Target: Metal-sensitive transcriptional regulator, from Bacilli.
Target sequence: MTEEKKKVLNRLRRTEGQIRGIQKMIDEEKECIDVITQLSAVRSSIDRVMGMIVAENLKHCFENPEKDPKEQEERLAQAINMIVKK
Starting binder sequence, the first parent: DDDDDDEDDEELVEELVKLIKKAFKMLNPEVAEELLEIIYEAIKEGGGSDKDQAKLKEKVLDMAKKRNLSPEERVALLAIILAFIVLIQIIQ

In silico complex, binder last:
């Protein structure tokens, strides 16, 4: 748990730094392709964070199987909708 | 920096694969076989677009209805699909 939280936060901090770098690139009028390449890296990093959160929640789901399965089903279906919606 | 991202990706993929395997063991073998067919067809069709991913979810829920699966089995199915969709998005 705490180790997984640290991994998520570390990746978000790196992503935050990337976003600041992109702000500087735009202010310096860097080429469109270079800016879009960095934005794509940010998007991939965010997808990775979402994957880490999903993996942790799936582990928790399997560790607590006697919880209301209908509620778990509804939450998983909603999570799928949110992940697909991009 | 980039090297760390590659290692983290591999760990996440391995973790998601383990979760998928665990959830498959909760399924009746006949249900597991039909689910694999649905997933295989999704991979053949490309599987990457939001529409493809939404269609995958609908096919799995449709199977669960037709087979009158328990809520526990439906949780296992949805967990597999969620992990699979995340894998697709990471790999792209």
Every structure and every outcome here is computed, not measured: binding is judged in silico, from the score a model gives the interface.

The first variant carries D8N, L12V and L16Y, all on the binder's helix 1. It is inferior to the parent by the score. In the parent, D8 forms a salt bridge with target R11 and its backbone hydrogen-bonds to target R48, while L12 lies against R48, G51 and M52, and L16 against A55. The variant's binding pose is not confidently predicted, so its contacts cannot be compared. One plausible factor is that asparagine has no charge to offer R11. The parent stays as it is.

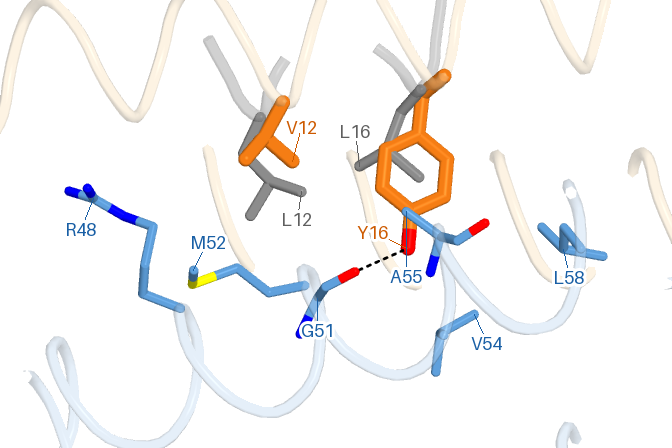
Close-up of L12V and L16Y, with the old side chains in gray, the new ones in orange, and target residues R48, G51, M52, V54, A55 and L58 in blue. Each close-up shows one of several predicted models, with close polar atoms joined by dashes; the discussion ignores those that don't recur across predictions.

The next variant combines D1H near the start of the chain, D8E on helix 1, and P71V and V86T on helix 4. Its predicted binding is improved. E8 now pairs with both target R11 and R14, where D8 reached only R11, though the backbone bond from position 8 to R48 is gone. V71 keeps the proline's contacts with P69 and K70, T86 still touches V54, and H1 has no steady contact. Elsewhere, D9 gains a salt bridge with R11, and the backbone of I90 now bonds to R48. The longer acid at position 8 probably helps, but the four substitutions are not separated. All four carry forward into the new parent.

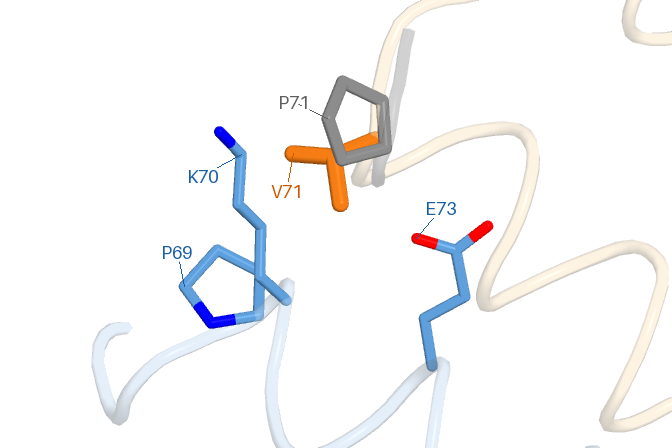
Close-up of P71V, with target residues P69, K70 and E73.

D2Y on helix 1, A54G on helix 3 and Q89E on helix 4 are made together. This variant is disfavored by the calculation. In the parent, the Q89 side chain hydrogen-bonds to the backbone of target I83 and to K86. E89 exchanges these for a salt bridge with K86. Y2 finds no steady partner, and G54, like A54, is only marginally near V84. Meanwhile D50, Q53 and I85 all lose their contact with V84. The new charge pair apparently does not make up for the contacts lost around V84. None of the three is kept.

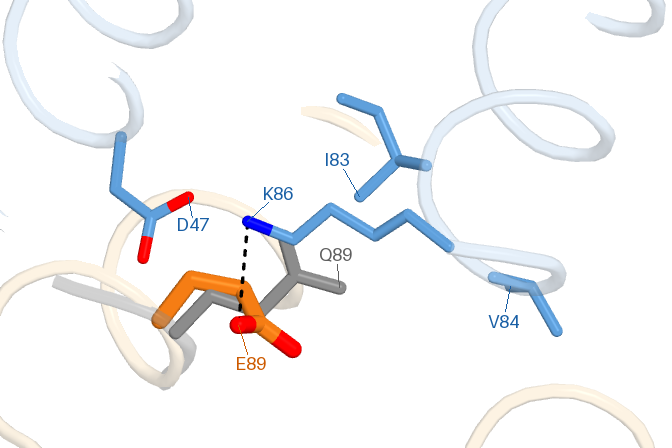
Close-up of Q89E, with target residues D47, I83, V84 and K86.

N28P in a loop, A54E on helix 3 and A79M on helix 4 come next. The variant is predicted to strengthen binding relative to the parent. A79 touches only target F62, whereas M79 reaches L58, C61, F62 and L76. E54 now rests against V84, and P28, like N28, has no steady contact with the target. Two small contacts disappear, A23 with F62 and D50 with V84. The likeliest reason for the gain is the larger nonpolar side chain at position 79 covering more of an oily patch, although the other two substitutions may contribute. All three enter the parent.

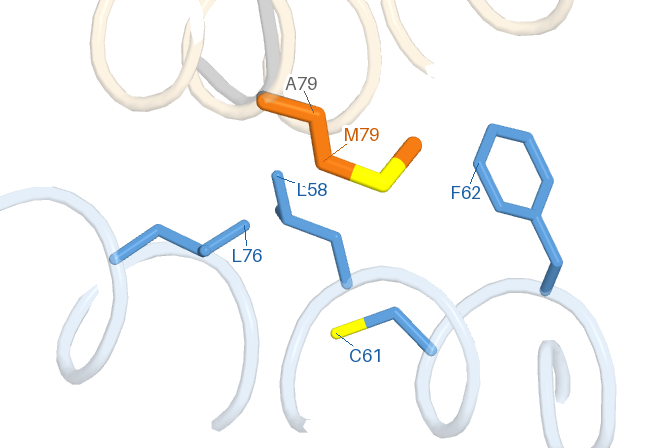
Close-up of A79M, with target residues L58, C61, F62 and L76.

On helix 1, L12H and L19F are joined by D50S and E54R on helix 3. Predicted binding is greatly reduced. H12 touches only target M52, losing R48 and G51, and F19 keeps L58 and K59 but loses A55 and F62. S50 remains marginal, and R54 still lies against V84. Two salt bridges also vanish, E8 with R14 and D9 with R11, and E15 no longer touches A55; a new contact between L82 and L58 is small return. Placing a polar histidine where leucine sat among nonpolar neighbors probably hurts. The parent is unchanged.

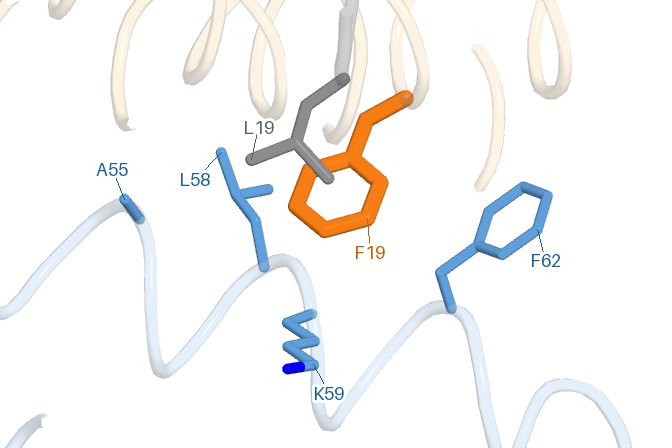
Close-up of L19F, with target residues A55, L58, K59 and F62.

L12V and E15D both shorten a side chain on helix 1. Together they are far inferior by the score. V12 still meets target G51 and M52 but no longer R48. D15 keeps the salt bridge with K59 that E15 makes, yet loses contact with A55. The reduced reach of both side chains is a reasonable explanation, though the lost contacts look modest beside so large a drop. Both substitutions are set aside.

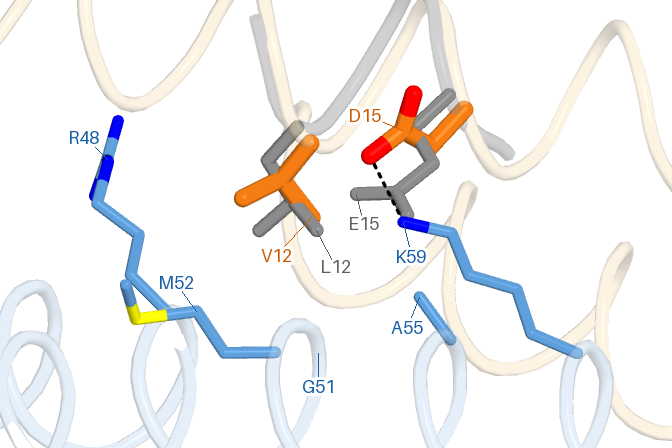
Close-up of L12V and E15D, with target residues R48, G51, M52, A55 and K59.

A variant with A23V on helix 1, Q53E on helix 3, and A83Y and I85N on helix 4 is tried on the same parent. It is predicted to weaken binding severely. In the parent, Q53 and I85 both lie against target V84, while A23 and A83 sit at the margins, near F62 and L58 respectively. The variant has no reliably predicted pose, so there are no new contacts to read. A polar asparagine in place of isoleucine beside V84 is one likely problem, but the four are tested only as a group. None is retained.

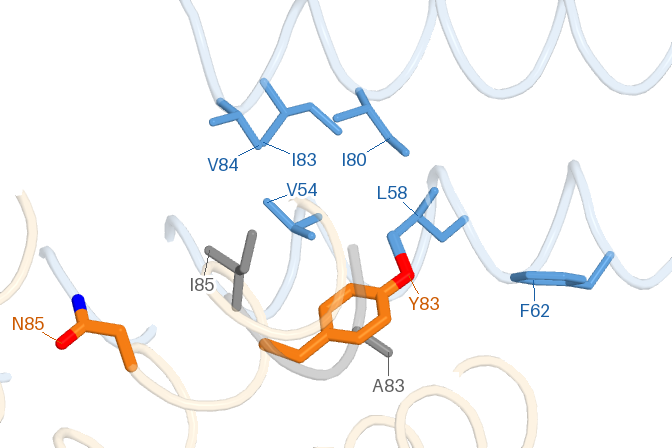
Close-up of A83Y and I85N, with target residues V54, L58, F62, I80, I83 and V84.

K57E on helix 3 is paired with M79V on helix 4. Predicted binding is reduced. E57 still touches target I80 but gives up the hydrogen bond K57 makes with N81. V79 holds on to L58 and F62 and loses C61 and L76. In addition, E15 now sits near target E56, a like charge, and T86 drops its contact with V54. Valine's smaller nonpolar surface probably leaves part of the patch around position 79 uncovered, but K57E may share the blame. The parent keeps K57 and M79.

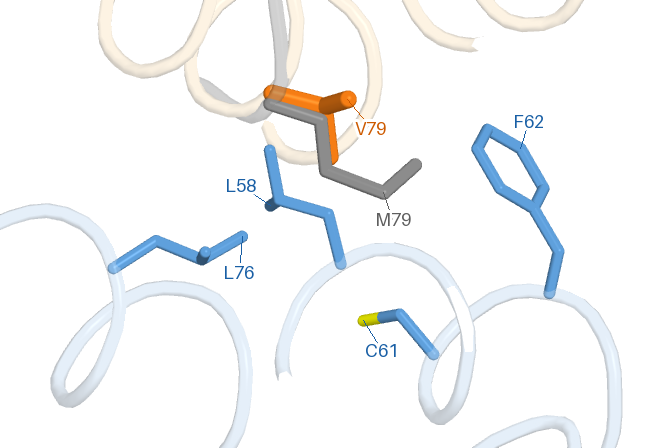
Close-up of M79V, with target residues L58, C61, F62 and L76.

K22F and A23I, neighbors on helix 1, form the next variant. The calculation disfavors it. F22 touches target F62 just as K22 does, so aromatic character brings no additional contact. I23 has no steady contact, where A23 was already only marginally near F62, and L12 loses R48. These small shifts do not clearly explain the result. Neither substitution is adopted.

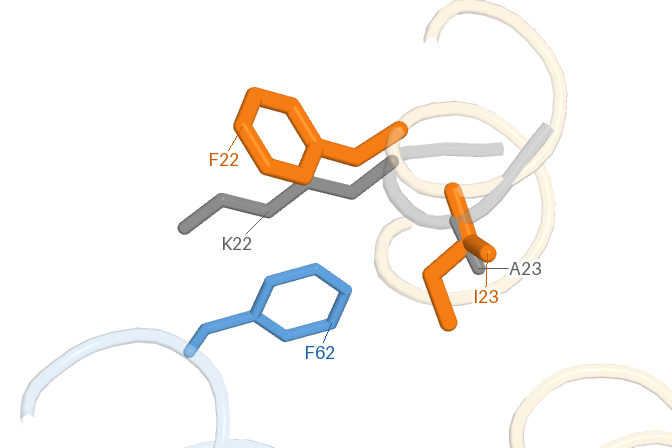
Close-up of K22F and A23I, with target residue F62.

D5H, L16T and L19K all fall on helix 1. The variant is predicted to diminish binding by a wide margin. D5 holds salt bridges with target R11 and R14 in the parent, L16 touches A55, and L19 covers A55, L58, K59 and F62. No trustworthy pose is predicted for the variant, so its contacts remain unknown. A plausible inference is that K19 puts a positive charge into a largely nonpolar patch and close to target K59, another positive charge. All three are discarded.

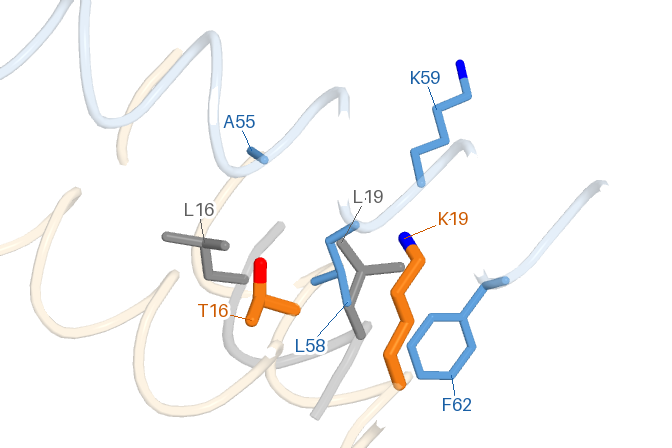
Close-up of L16T and L19K, with target residues A55, L58, K59 and F62.

L16I and L19I on helix 1 are combined with I85Y on helix 4. By the score, this variant is far inferior to the parent. I16 is now only marginally near target A55, and I19 keeps A55, L58 and F62 but not K59. Y85 holds V84 and adds I80. Around them, E15 loses A55 and comes near the like-charged E56, L12 loses R48, and Q89 loses its bond to the backbone of I83, while T86 gains G51. The bulkier, partly polar tyrosine may disturb its surroundings, but the contacts do not say which substitution is responsible. The parent stands.

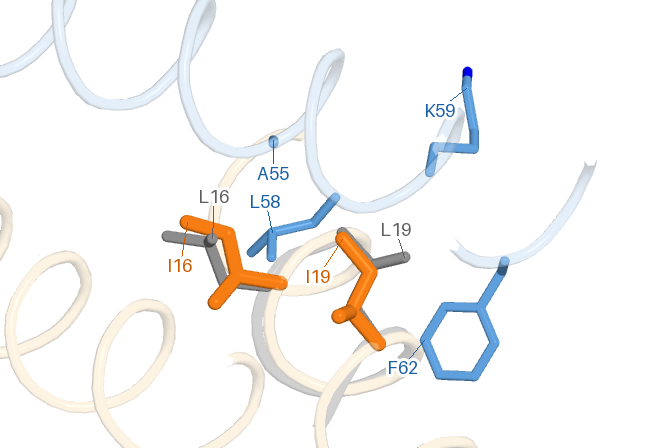
Close-up of L16I and L19I, with target residues A55, L58, K59 and F62.

Q53V on helix 3 meets R74H and L78F on helix 4. Predicted binding is reduced. V53 still rests against target V84, and F78 keeps all of L78's contacts, with E73, L76 and I80. H74 touches E73 but no longer forms the salt bridge R74 makes with it. Some contacts are even gained: D50 with V84, and E72 and V75 with P69. Losing the firm positive charge opposite E73 is the clearest candidate for the drop. R74 and its companions stay in the parent.

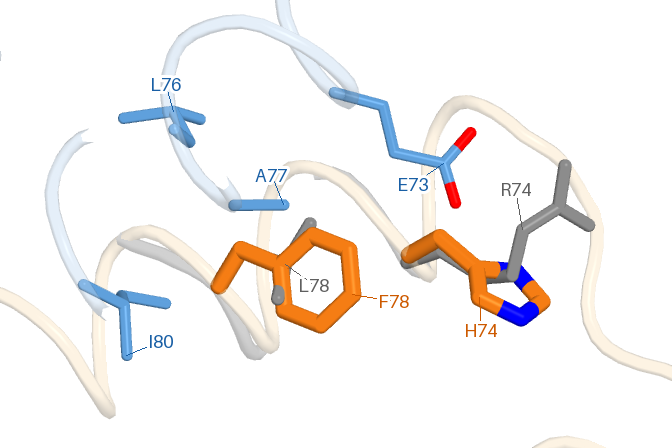
Close-up of R74H and L78F, with target residues E73, L76, A77 and I80.

E8M on helix 1 is made with V75I and L78T on helix 4. The variant is predicted to weaken binding strongly. M8 turns to target M52, and both salt bridges from E8, to R11 and R14, are gone. T78 touches only L76, losing E73 and I80. I75 keeps V75's contacts with Q72 and E73 and adds P69. Removing a negative charge that faces two arginines is a likely cause, with the smaller, more polar threonine possibly adding to it. The parent is kept.

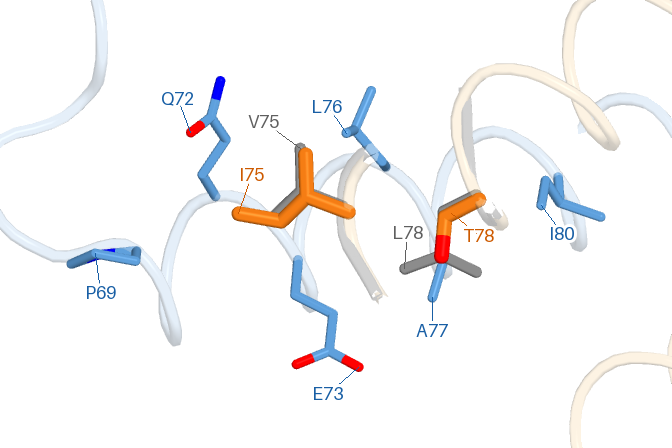
Close-up of V75I and L78T, with target residues P69, Q72, E73, L76, A77 and I80.

K22R on helix 1 and K57V on helix 3 come together. Predicted binding is improved over the parent. R22 retains both the positive charge and the contact with target F62. V57 still lies against I80 but loses the hydrogen bond to N81, and L12 loses its contact with R48. The contact list therefore shows no gain. A nonpolar valine may simply suit I80 better than lysine does, but the pair is not separated. Both substitutions join the parent.

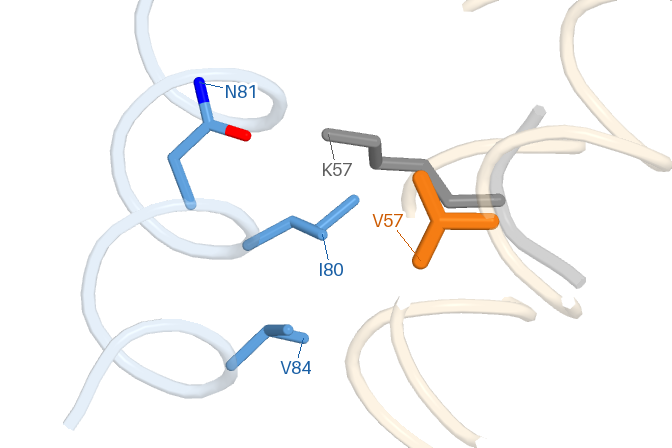
Close-up of K57V, with target residues I80, N81 and V84.

V75Q and L82I are both on helix 4. Together they are predicted to diminish binding sharply. The Q75 side chain hydrogen-bonds to the backbone of target P69 and touches L76, but V75's contacts with Q72 and E73 are lost. I82 keeps I80 and I83, gives up V54 and A79, and picks up L58 and L76. L12 regains R48, while M79 loses C61. Contacts are exchanged more than lost, so the size of the drop is not well explained; the polar glutamine in place of valine is one possible factor. V75 and L82 remain.

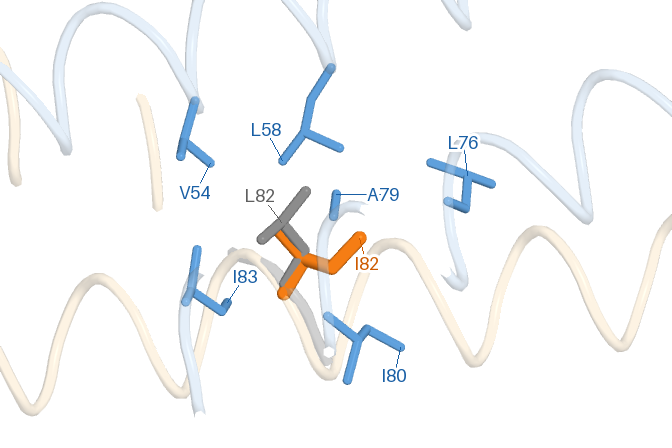
Close-up of L82I, with target residues V54, L58, L76, A79, I80 and I83.

L19E on helix 1 is combined with R74H, V75I and I90F on helix 4. The variant is heavily disfavored by the calculation. E19 still touches target L58, K59 and F62 but loses A55, and E15 loses its salt bridge with K59. H74 is barely in reach of E73, with no salt bridge. F90 no longer makes the backbone bond to R48 and only grazes that residue. I75 adds P69 and L76, without rescuing the whole. A charged glutamate among A55, L58 and F62 probably costs the most, though this is not isolated. Nothing carries over.

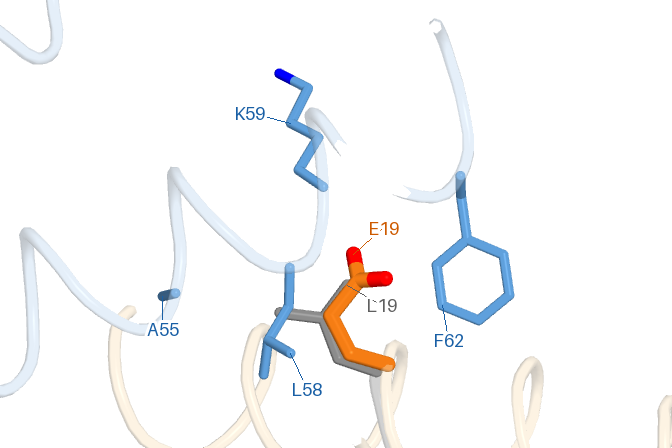
Close-up of L19E, with target residues A55, L58, K59 and F62.

E8K and M26K on helix 1 are made with E72D on helix 4. By the score, the variant is far inferior. K8 replaces two salt bridges, to target R11 and R14, with a like charge close to R14. K26 still touches F62, and D72, like E72, is only marginally near P69. The charge reversal at position 8 is the most plausible cause. The parent keeps E8, M26 and E72.

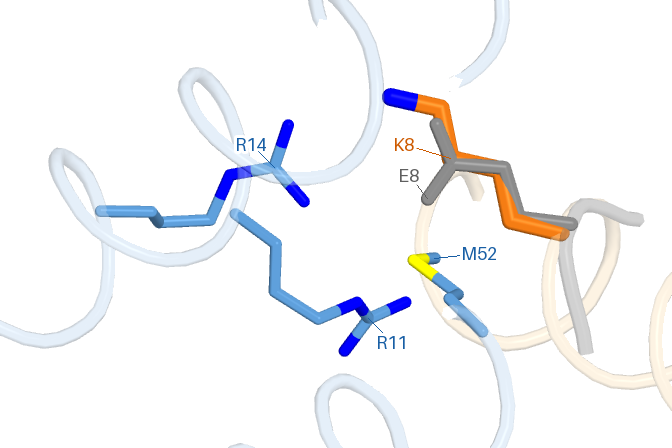
Close-up of E8K, with target residues R11, R14 and M52.

L19I on helix 1 is joined by T86V and I90T on helix 4; T86V restores the valine of the starting design. The variant is superior to the parent by the score. I19 holds all four of L19's target contacts, A55, L58, K59 and F62. V86 still meets G51 and V54, and T90 keeps both its contact with R48 and its backbone bond to it. L82 gains L58, and the backbone of Q89 adds a bond to R48. Keeping nonpolar side chains at 19 and 86 fits these oily surroundings, but no single substitution can be credited. All three are carried forward.

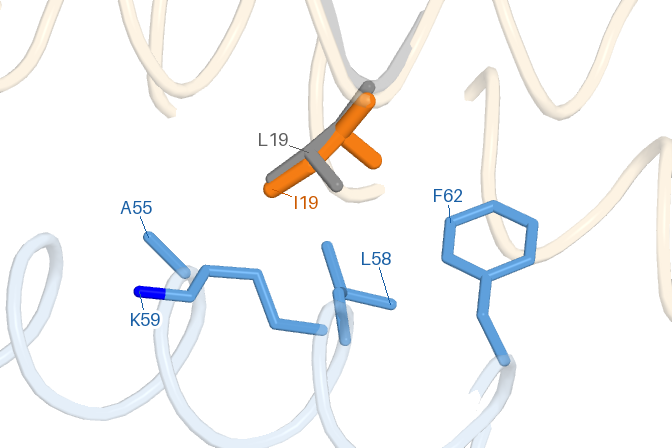
Close-up of L19I, with target residues A55, L58, K59 and F62.

This last variant is the overall best, and its predicted binding is far better than that of the starting design.
Final binder sequence: HDDDDDEEDEELVEELVKIIKRAFKMLPPEVAEELLEIIYEAIKEGGGSDKDQEKLVEKVLDMAKKRNLSVEERVALLMIILAFIVLIQTIQ

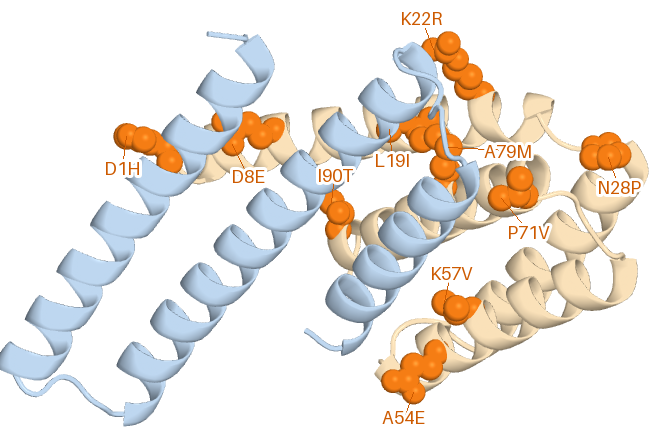
The whole final complex, with the target in pale blue, the binder in pale orange, and the side chains that differ from the start as orange spheres.

Taken together, the predictions favor a binder with two kinds of surface. The early part of helix 1 should be acidic: D5, E8 and D9 face target R11, R14 and R48, and E11 and E15 pair with K7 and K59. At position 8, glutamate appears in the improved designs, while asparagine, methionine and lysine appear only in weaker ones. Neutral or positive side chains are best avoided there.

Further along helix 1, and on helix 4, the target wants nonpolar side chains. Position 19 accepts leucine or isoleucine against A55, L58 and F62; phenylalanine, lysine and glutamate occur only in losing groups. Leucine is the safe choice at 12 and 16, where every replacement tried belongs to a weaker variant. Methionine at 79 seems to suit L58, C61, F62 and L76 better than alanine or valine. Keeping V75, L78, L82 and I85 is also favored, and position 86 tolerates valine or threonine.

A few polar contacts deserve protection: R74 with E73, the Q89 side chain with the backbone of I83, and the backbone bond from position 90 to R48, which survives with isoleucine or threonine but not in the variant with phenylalanine. At 57, valine against I80 is favored over glutamate. Because every variant changes several residues at once, these are preferences drawn from groups of substitutions, not proven effects of single ones.